Scientist: The surface this binder covers is a mostly helical patch on an integron gene cassette protein from Stenotrophomonas, where hydrophobic side chains lie among arginines and amides. The binder is a 72-residue minibinder.

The target sequence is MSAIDEKNLVLACLWRLLESEPASEEQVSGWYQRAQFIKNVIRSSSYEIGVPHVIWHYLDDADIRIRDPRYAEAQVLAVRRSIDEWA

The starting binder is SRPRPSRRLRRRQRRRLRRLQLELTRIMLPQLVRRLAAVGGDAAARARVIEETLDEDGALLARLLAAVEALP

In silico complex, binder last:
Amino acid sequence: MSAIDEKNLVLACLWRLLESEPASEEQVSGWYQRAQFIKNVIRSSSYEIGVPHVIWHYLDDADIRIRDPRYAEAQVLAVRRSIDEWA
Amino acid sequence: SRPRPSRRLRRRQRRRLRRLQLELTRIMLPQLVRRLAAVGGDAAARARVIEETLDEDGALLARLLAAVEALP
Repeated sequence: MSAIDEKNLVLACLWRLLESEPASEEQVSGWYQRAQFIKNVIRSSSYEIGVPHVIWHYLDDADIRIRDPRYAEAQVLAVRRSIDEWA
Repeated sequence: SRPRPSRRLRRRQRRRLRRLQLELTRIMLPQLVRRLAAVGGDAAARARVIEETLDEDGALLARLLAAVEALP
């Protein structure tokens, strides 16, 4: 699979995660399980993708976002901006 | 082993499981790309394929991590 195909897949999965943010503390663990696939994809081909740091923070911060809506709003905005720059 | 594993042994077991998870992800990636191509541009079908993939891999990882944490 080419590096372009992997990057497009990661972008599609990131958009899916942004569309399905956890709504409660109970959903955070499930969200992290889904996010782990993306982290594994990046790790298995990290030498070709070059992922912005804010995306790594986003994938790790769901427990913070559920408790802090202002942080969540700022982080999601930064992720969307980084996806545009990375794409 | 009948004795309780050391912290060093548990760290090695976690590293091995992470390698297995990465190998499984490498196998699943081409399958996901092919499944997405097969459904074409239908946004709902594409979202469903992505959701199924995220759920399947995430559940496998959760089971592997739970097995590592359950080791004595």

Colleague: Every structure and change in binding we discuss is computed by a prediction model rather than measured.

Scientist: Is it true that a mutant with L36M and E51Q binds more poorly than the start?

Colleague: Yes, it is predicted to, and it has no reliable bound pose. Binder Leu36 only grazes target Leu9, whereas binder Glu51 forms salt bridges with target Arg16 and Arg34. Losing that charge is the likelier cause, though the edits come together.

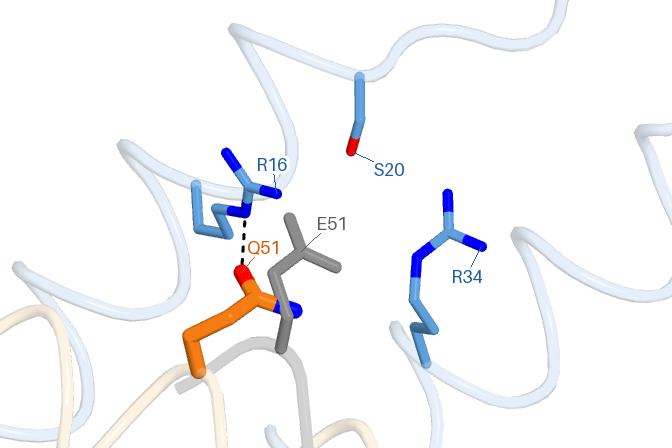
E51Q is shown with the old side chain gray, the new one orange, and target Arg16, Ser20 and Arg34 blue. In every panel, a dashed line is a polar contact in that particular model; the text follows the consensus of the predictions, so the two can differ.

Scientist: Is binding worse or better with L54Q and A62T?

Colleague: Worse in the prediction, with no convincing placement. In the binder's second helix, Leu54 lies against target Arg34, Phe37 and Ile38, and Ala62 against target Gln33. A polar glutamine probably suits the leucine's greasy site poorly, but the threonine may contribute.

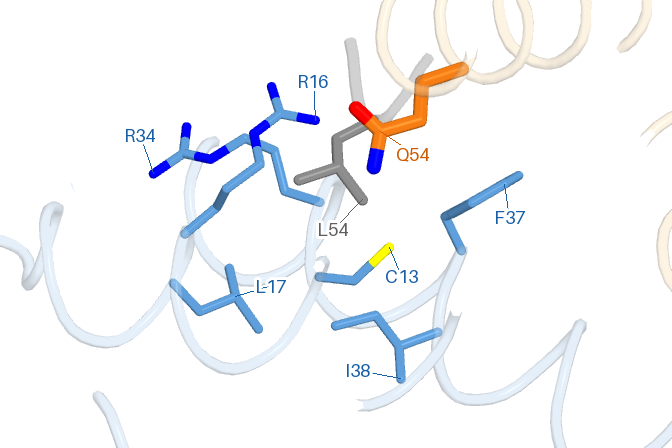
L54Q is shown with target residues including Arg34, Phe37 and Ile38.

Scientist: Do T25F and L61E make the binder less effective?

Colleague: Yes, the model expects so, and leaves the pose uncertain. Binder Thr25 nestles against target Phe37, Asn40 and Val41, and binder Leu61 meets target Gln36. The ring may crowd its site, or the new charge may be unwelcome.

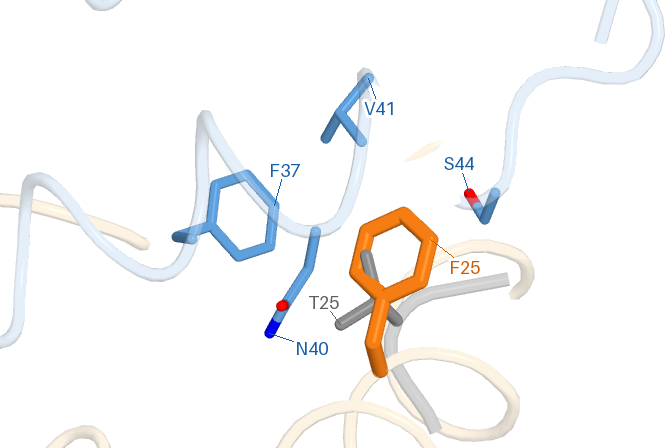
T25F is shown with target Phe37, Asn40, Val41 and Ser44.

Scientist: Does the mutant with L29V and D57L bind more poorly than the start?

Colleague: No, it is predicted to bind far more strongly, and becomes the working design. Binder Val29 keeps the leucine's contacts with target Met1, Leu9 and Val41. Binder Leu57 only brushes target Phe37, which the aspartate rested against, while binder Leu22 and Thr25 gain target Ser44. Removing a charge beside an aromatic ring may help, but neither edit is isolated.

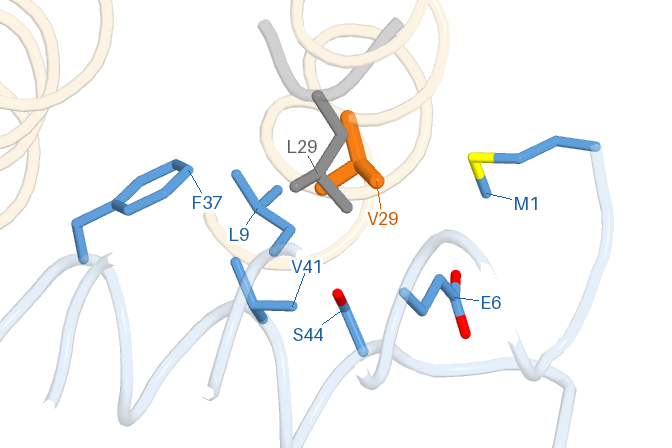
L29V is shown with target residues including Met1, Leu9 and Val41.

Scientist: Is binding worse or better with L61S?

Colleague: Worse, by the model's estimate. Binder Leu61 now sits against target Phe37 and Asn40, and serine keeps no lasting contact there. Binder Leu22 also loses target Arg43 and Ser44. In this design, the leucine seems to supply useful cover.

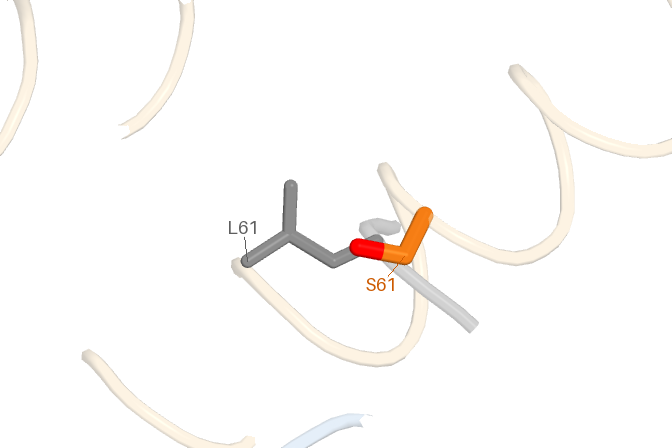
L61S is shown with the old binder laid onto the new pose and no target residue near enough to draw.

Scientist: Do L22H and L54Q make it less effective?

Colleague: Yes, far less in the prediction, with no dependable pose. Binder Leu22 touches target Asn40, Arg43 and Ser44, and binder Leu54 touches target Cys13, Arg34 and Ile38. Each helix trades a hydrophobic contact for a more polar side chain. L54Q is again suspect, but again has company.

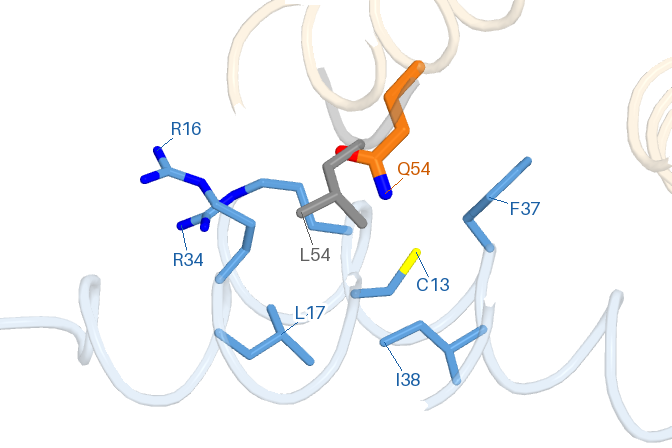
L54Q is shown with target residues including Cys13, Arg34 and Ile38.

Scientist: Would you say Q21G with V33A binds more poorly than the working design?

Colleague: No, computed binding is comparable, and the edits are not kept. Binder position 21 skims target Asn40 either way. Binder Val33 contacts target Met1 and Asp5, while alanine hardly reaches Met1. Contacts gained elsewhere, such as binder Thr25 with target Phe37, may compensate.

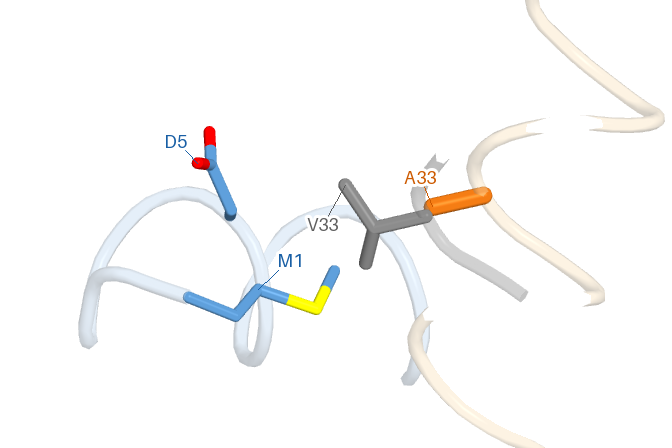
V33A is shown with target Met1 and Asp5.

Scientist: Worse or better with Q21Y and V29F?

Colleague: Far worse, the model predicts, and it cannot place the binder reliably. Binder Gln21 lies just within reach of target Asn40, and binder Val29 fits against target Met1, Leu9 and Val41. Both edits add large rings to the first helix, and either might disturb its fit.

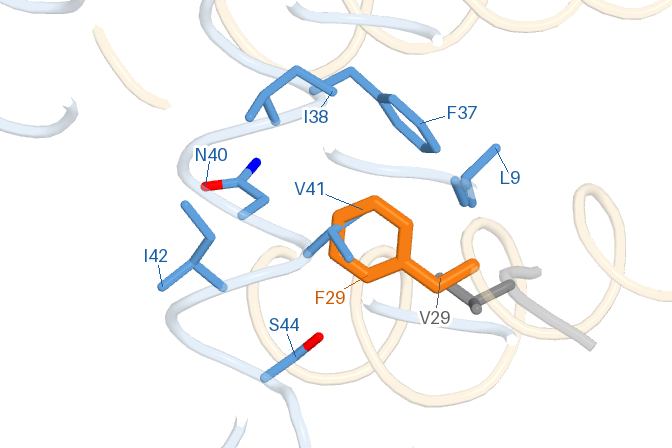
V29F, laid onto the earlier design's pose, is shown with target residues including Leu9, Phe37 and Val41.

Scientist: Do P5R and V33A weaken it?

Colleague: Yes, predicted binding falls. Binder position 5 is in a loop with no stable target contact before or after, and binder Ala33 again loosens contact with target Met1 and Asp5. Since V33A is tolerated alongside Q21G, these contacts don't explain the drop.

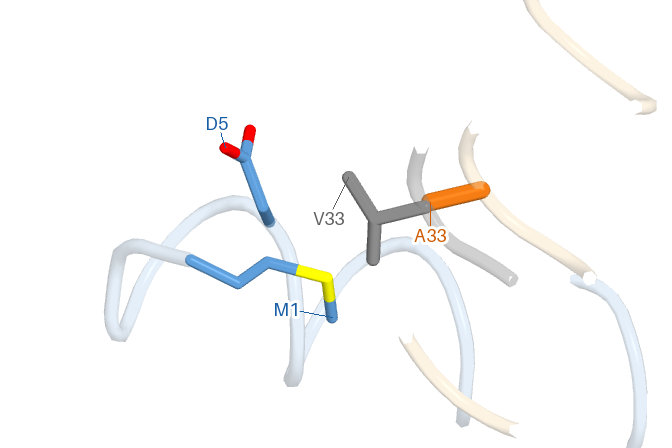
V33A is shown beside target Met1 and Asp5.

Scientist: Is the mutant with Q21F and D55N a poorer binder?

Colleague: Yes, far poorer as modelled, with no settled pose. Asparagine removes the charge behind binder Asp55's salt bridge to target Arg34, and phenylalanine puts a nonpolar ring near target Asn40. Either could be responsible.

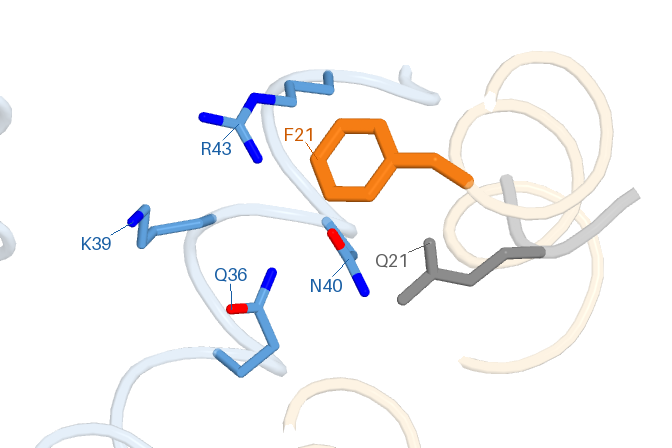
Q21F, laid onto the earlier design's pose, is shown with target Gln36, Lys39, Asn40 and Arg43.

Scientist: Is binding worse or better with E51A alone?

Colleague: It is predicted to be far worse, and the pose becomes uncertain. Alanine cannot replace binder Glu51's salt bridge to target Arg16, which suggests that the working design leans heavily on that charge pair.

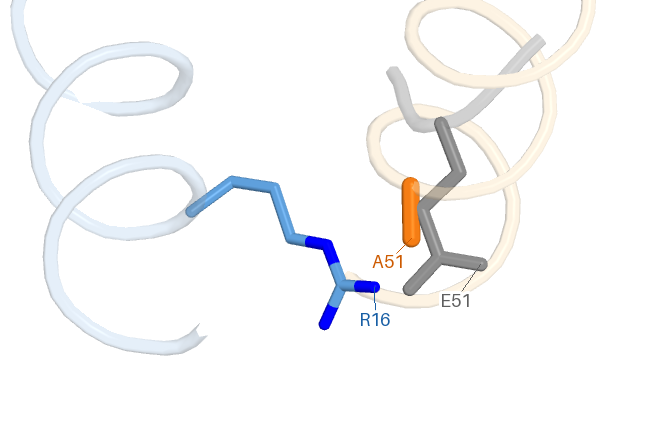
E51A is shown with target Arg16.

Scientist: Do I50L and D55E make the binder less effective?

Colleague: Yes, expected binding is far weaker, with no trustworthy pose. Binder Ile50 fits against target Ala12, Cys13 and Arg16, and binder Asp55 pairs with target Arg34. The edits preserve hydrophobicity and charge, so branching or reach probably matters at one or both sites.

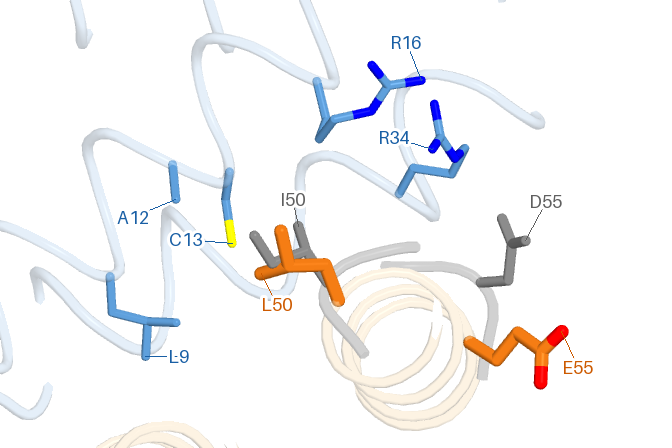
I50L and D55E, laid onto the earlier design's pose, are shown with target Leu9, Ala12, Cys13, Arg16 and Arg34.

Scientist: Is it true that the L57Y mutant binds more poorly?

Colleague: No, it is predicted to bind far more strongly, and becomes the working design. Where binder Leu57 only grazes target Phe37, tyrosine lies against target Gln36 and Phe37 and hydrogen-bonds to target Asn40. Binder Thr25 gains a hydrogen bond to that asparagine too. A ring with a polar tip seems well matched to this mix of aromatic and amide side chains.

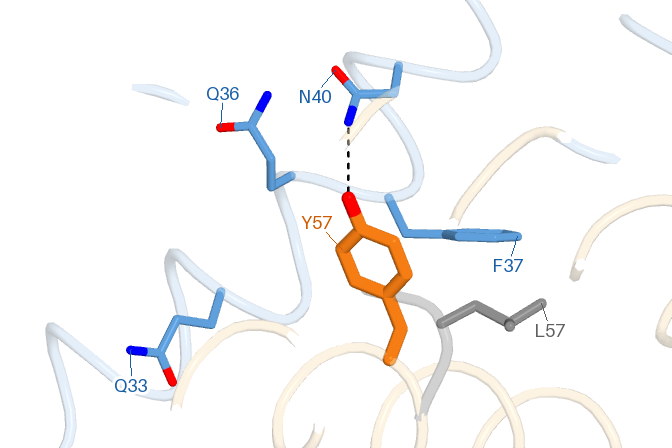
L57Y is shown with target Gln33, Gln36, Phe37 and Asn40.

Scientist: Worse or better with Q21N and A47Y?

Colleague: Worse, according to the model. The shorter amide at binder position 21 hydrogen-bonds to target Asn40 instead of Gln36. Binder Ala47 rests on target Arg16, which tyrosine scarcely touches, and binder Glu51 loses its salt bridge to target Arg34. The cost could come from either edit.

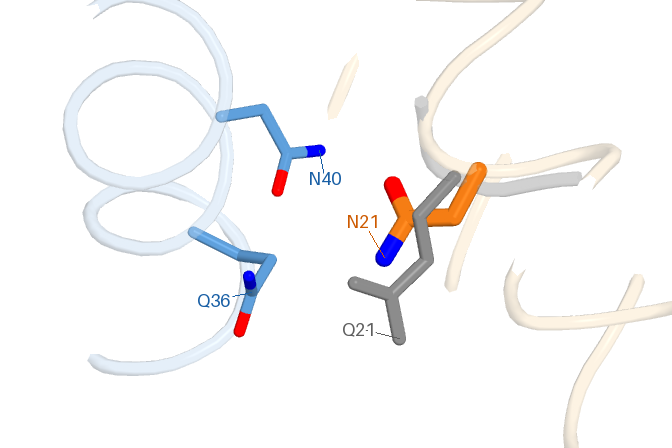
Q21N is shown with target Gln36 and Asn40.

Scientist: Do E51A and L61S together make it less effective?

Colleague: No, more effective in the prediction, and both enter the working design. Binder Ala51 still touches target Arg16, although the salt bridges from binder positions 51 and 55 disappear. Binder Ser61 gives up the leucine's contact with target Gln36 but hydrogen-bonds to target Gln33, and binder Leu54 gains target Cys13 and Arg16. Each edit alone hurts in the earlier design, so perhaps binder Tyr57 now secures a pose that accommodates them, or they depend on each other.

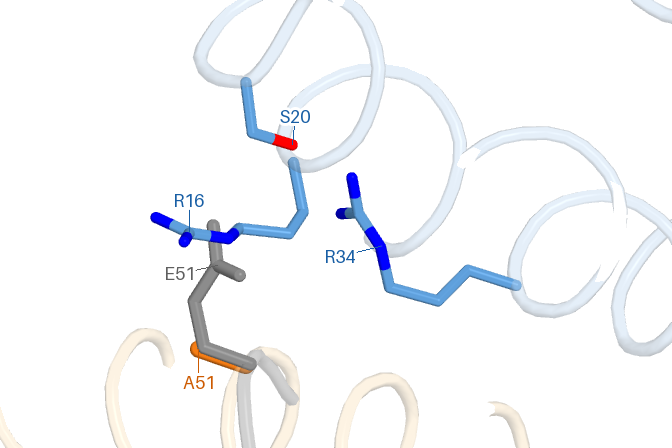
E51A is shown with target Arg16, Ser20 and Arg34.

Scientist: Does T25Q with A51H bind more poorly than that?

Colleague: Yes, computed binding is weaker. Binder Thr25 contacts target Phe37 and hydrogen-bonds to target Asn40. Glutamine leaves the ring and bonds to target Ser44 and the backbone of target Asn40 and Val41. Binder His51 keeps target Arg16 and adds a hydrogen bond to target Glu19. Lost packing, including binder Leu54 against target Cys13, may outweigh the new bonds.

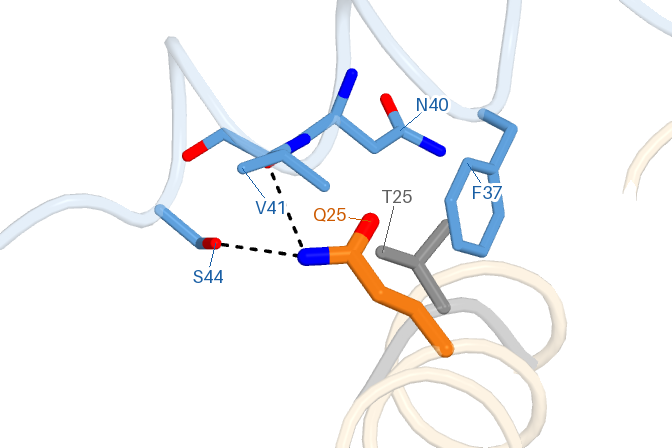
T25Q is shown with target Phe37, Asn40, Val41 and Ser44.

Scientist: Is binding worse or better with Q21H and V29F?

Colleague: Neither; predicted binding is about the same, so the working design stays. Binder His21 keeps target Gln36 and Asn40 but loses the glutamine's hydrogen bond to target Gln33. Binder Phe29 adds target Met1, Leu9 and Val41 to the valine's contact with target Phe37. A ring can therefore fit here, and its earlier setback may reflect Q21Y or the different background.

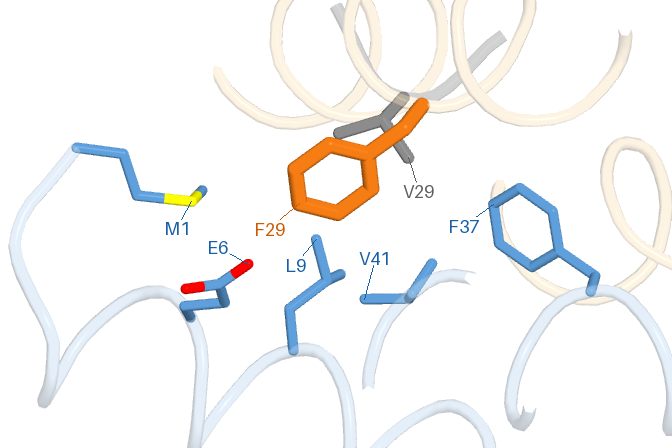
V29F is shown with target Met1, Glu6, Leu9, Phe37 and Val41.

Scientist: Which design comes out best overall?

Colleague: The one carrying L29V, E51A, D57Y and L61S relative to the start. It is predicted to bind far better, with a confidently modelled interface.

Its sequence is SRPRPSRRLRRRQRRRLRRLQLELTRIMVPQLVRRLAAVGGDAAARARVIAETLDEYGALSARLLAAVEALP

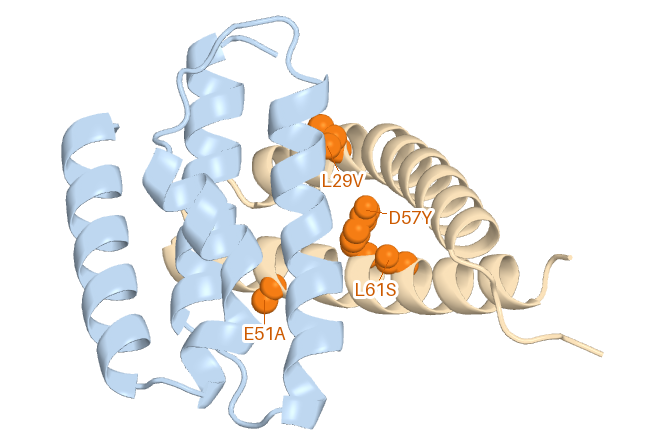
The whole final complex is shown with the target pale blue, the binder pale orange, and side chains that differ from the start as orange spheres.

Scientist: So what does this target want from a binder?

Colleague: The predictions favor covering target Phe37 while hydrogen-bonding to the amides around it. Tyrosine at binder position 57 has the clearest support, with binder Thr25 and Gln21 sharing that patch. On the hydrophobic side, they favor keeping binder Leu32 against target Leu9 and Phe37, and binder Ile50 and Leu54 against target Cys13 and Arg16. Valine suffices at binder position 29.

Without the tyrosine, the predictions favor binder Glu51 and Leu61; with it, alanine and serine together do better. They lean against glutamine at binder position 54, larger residues at 25, phenylalanine or tyrosine at 21, and changes at 50 or 55, though all of those cautions come from paired edits.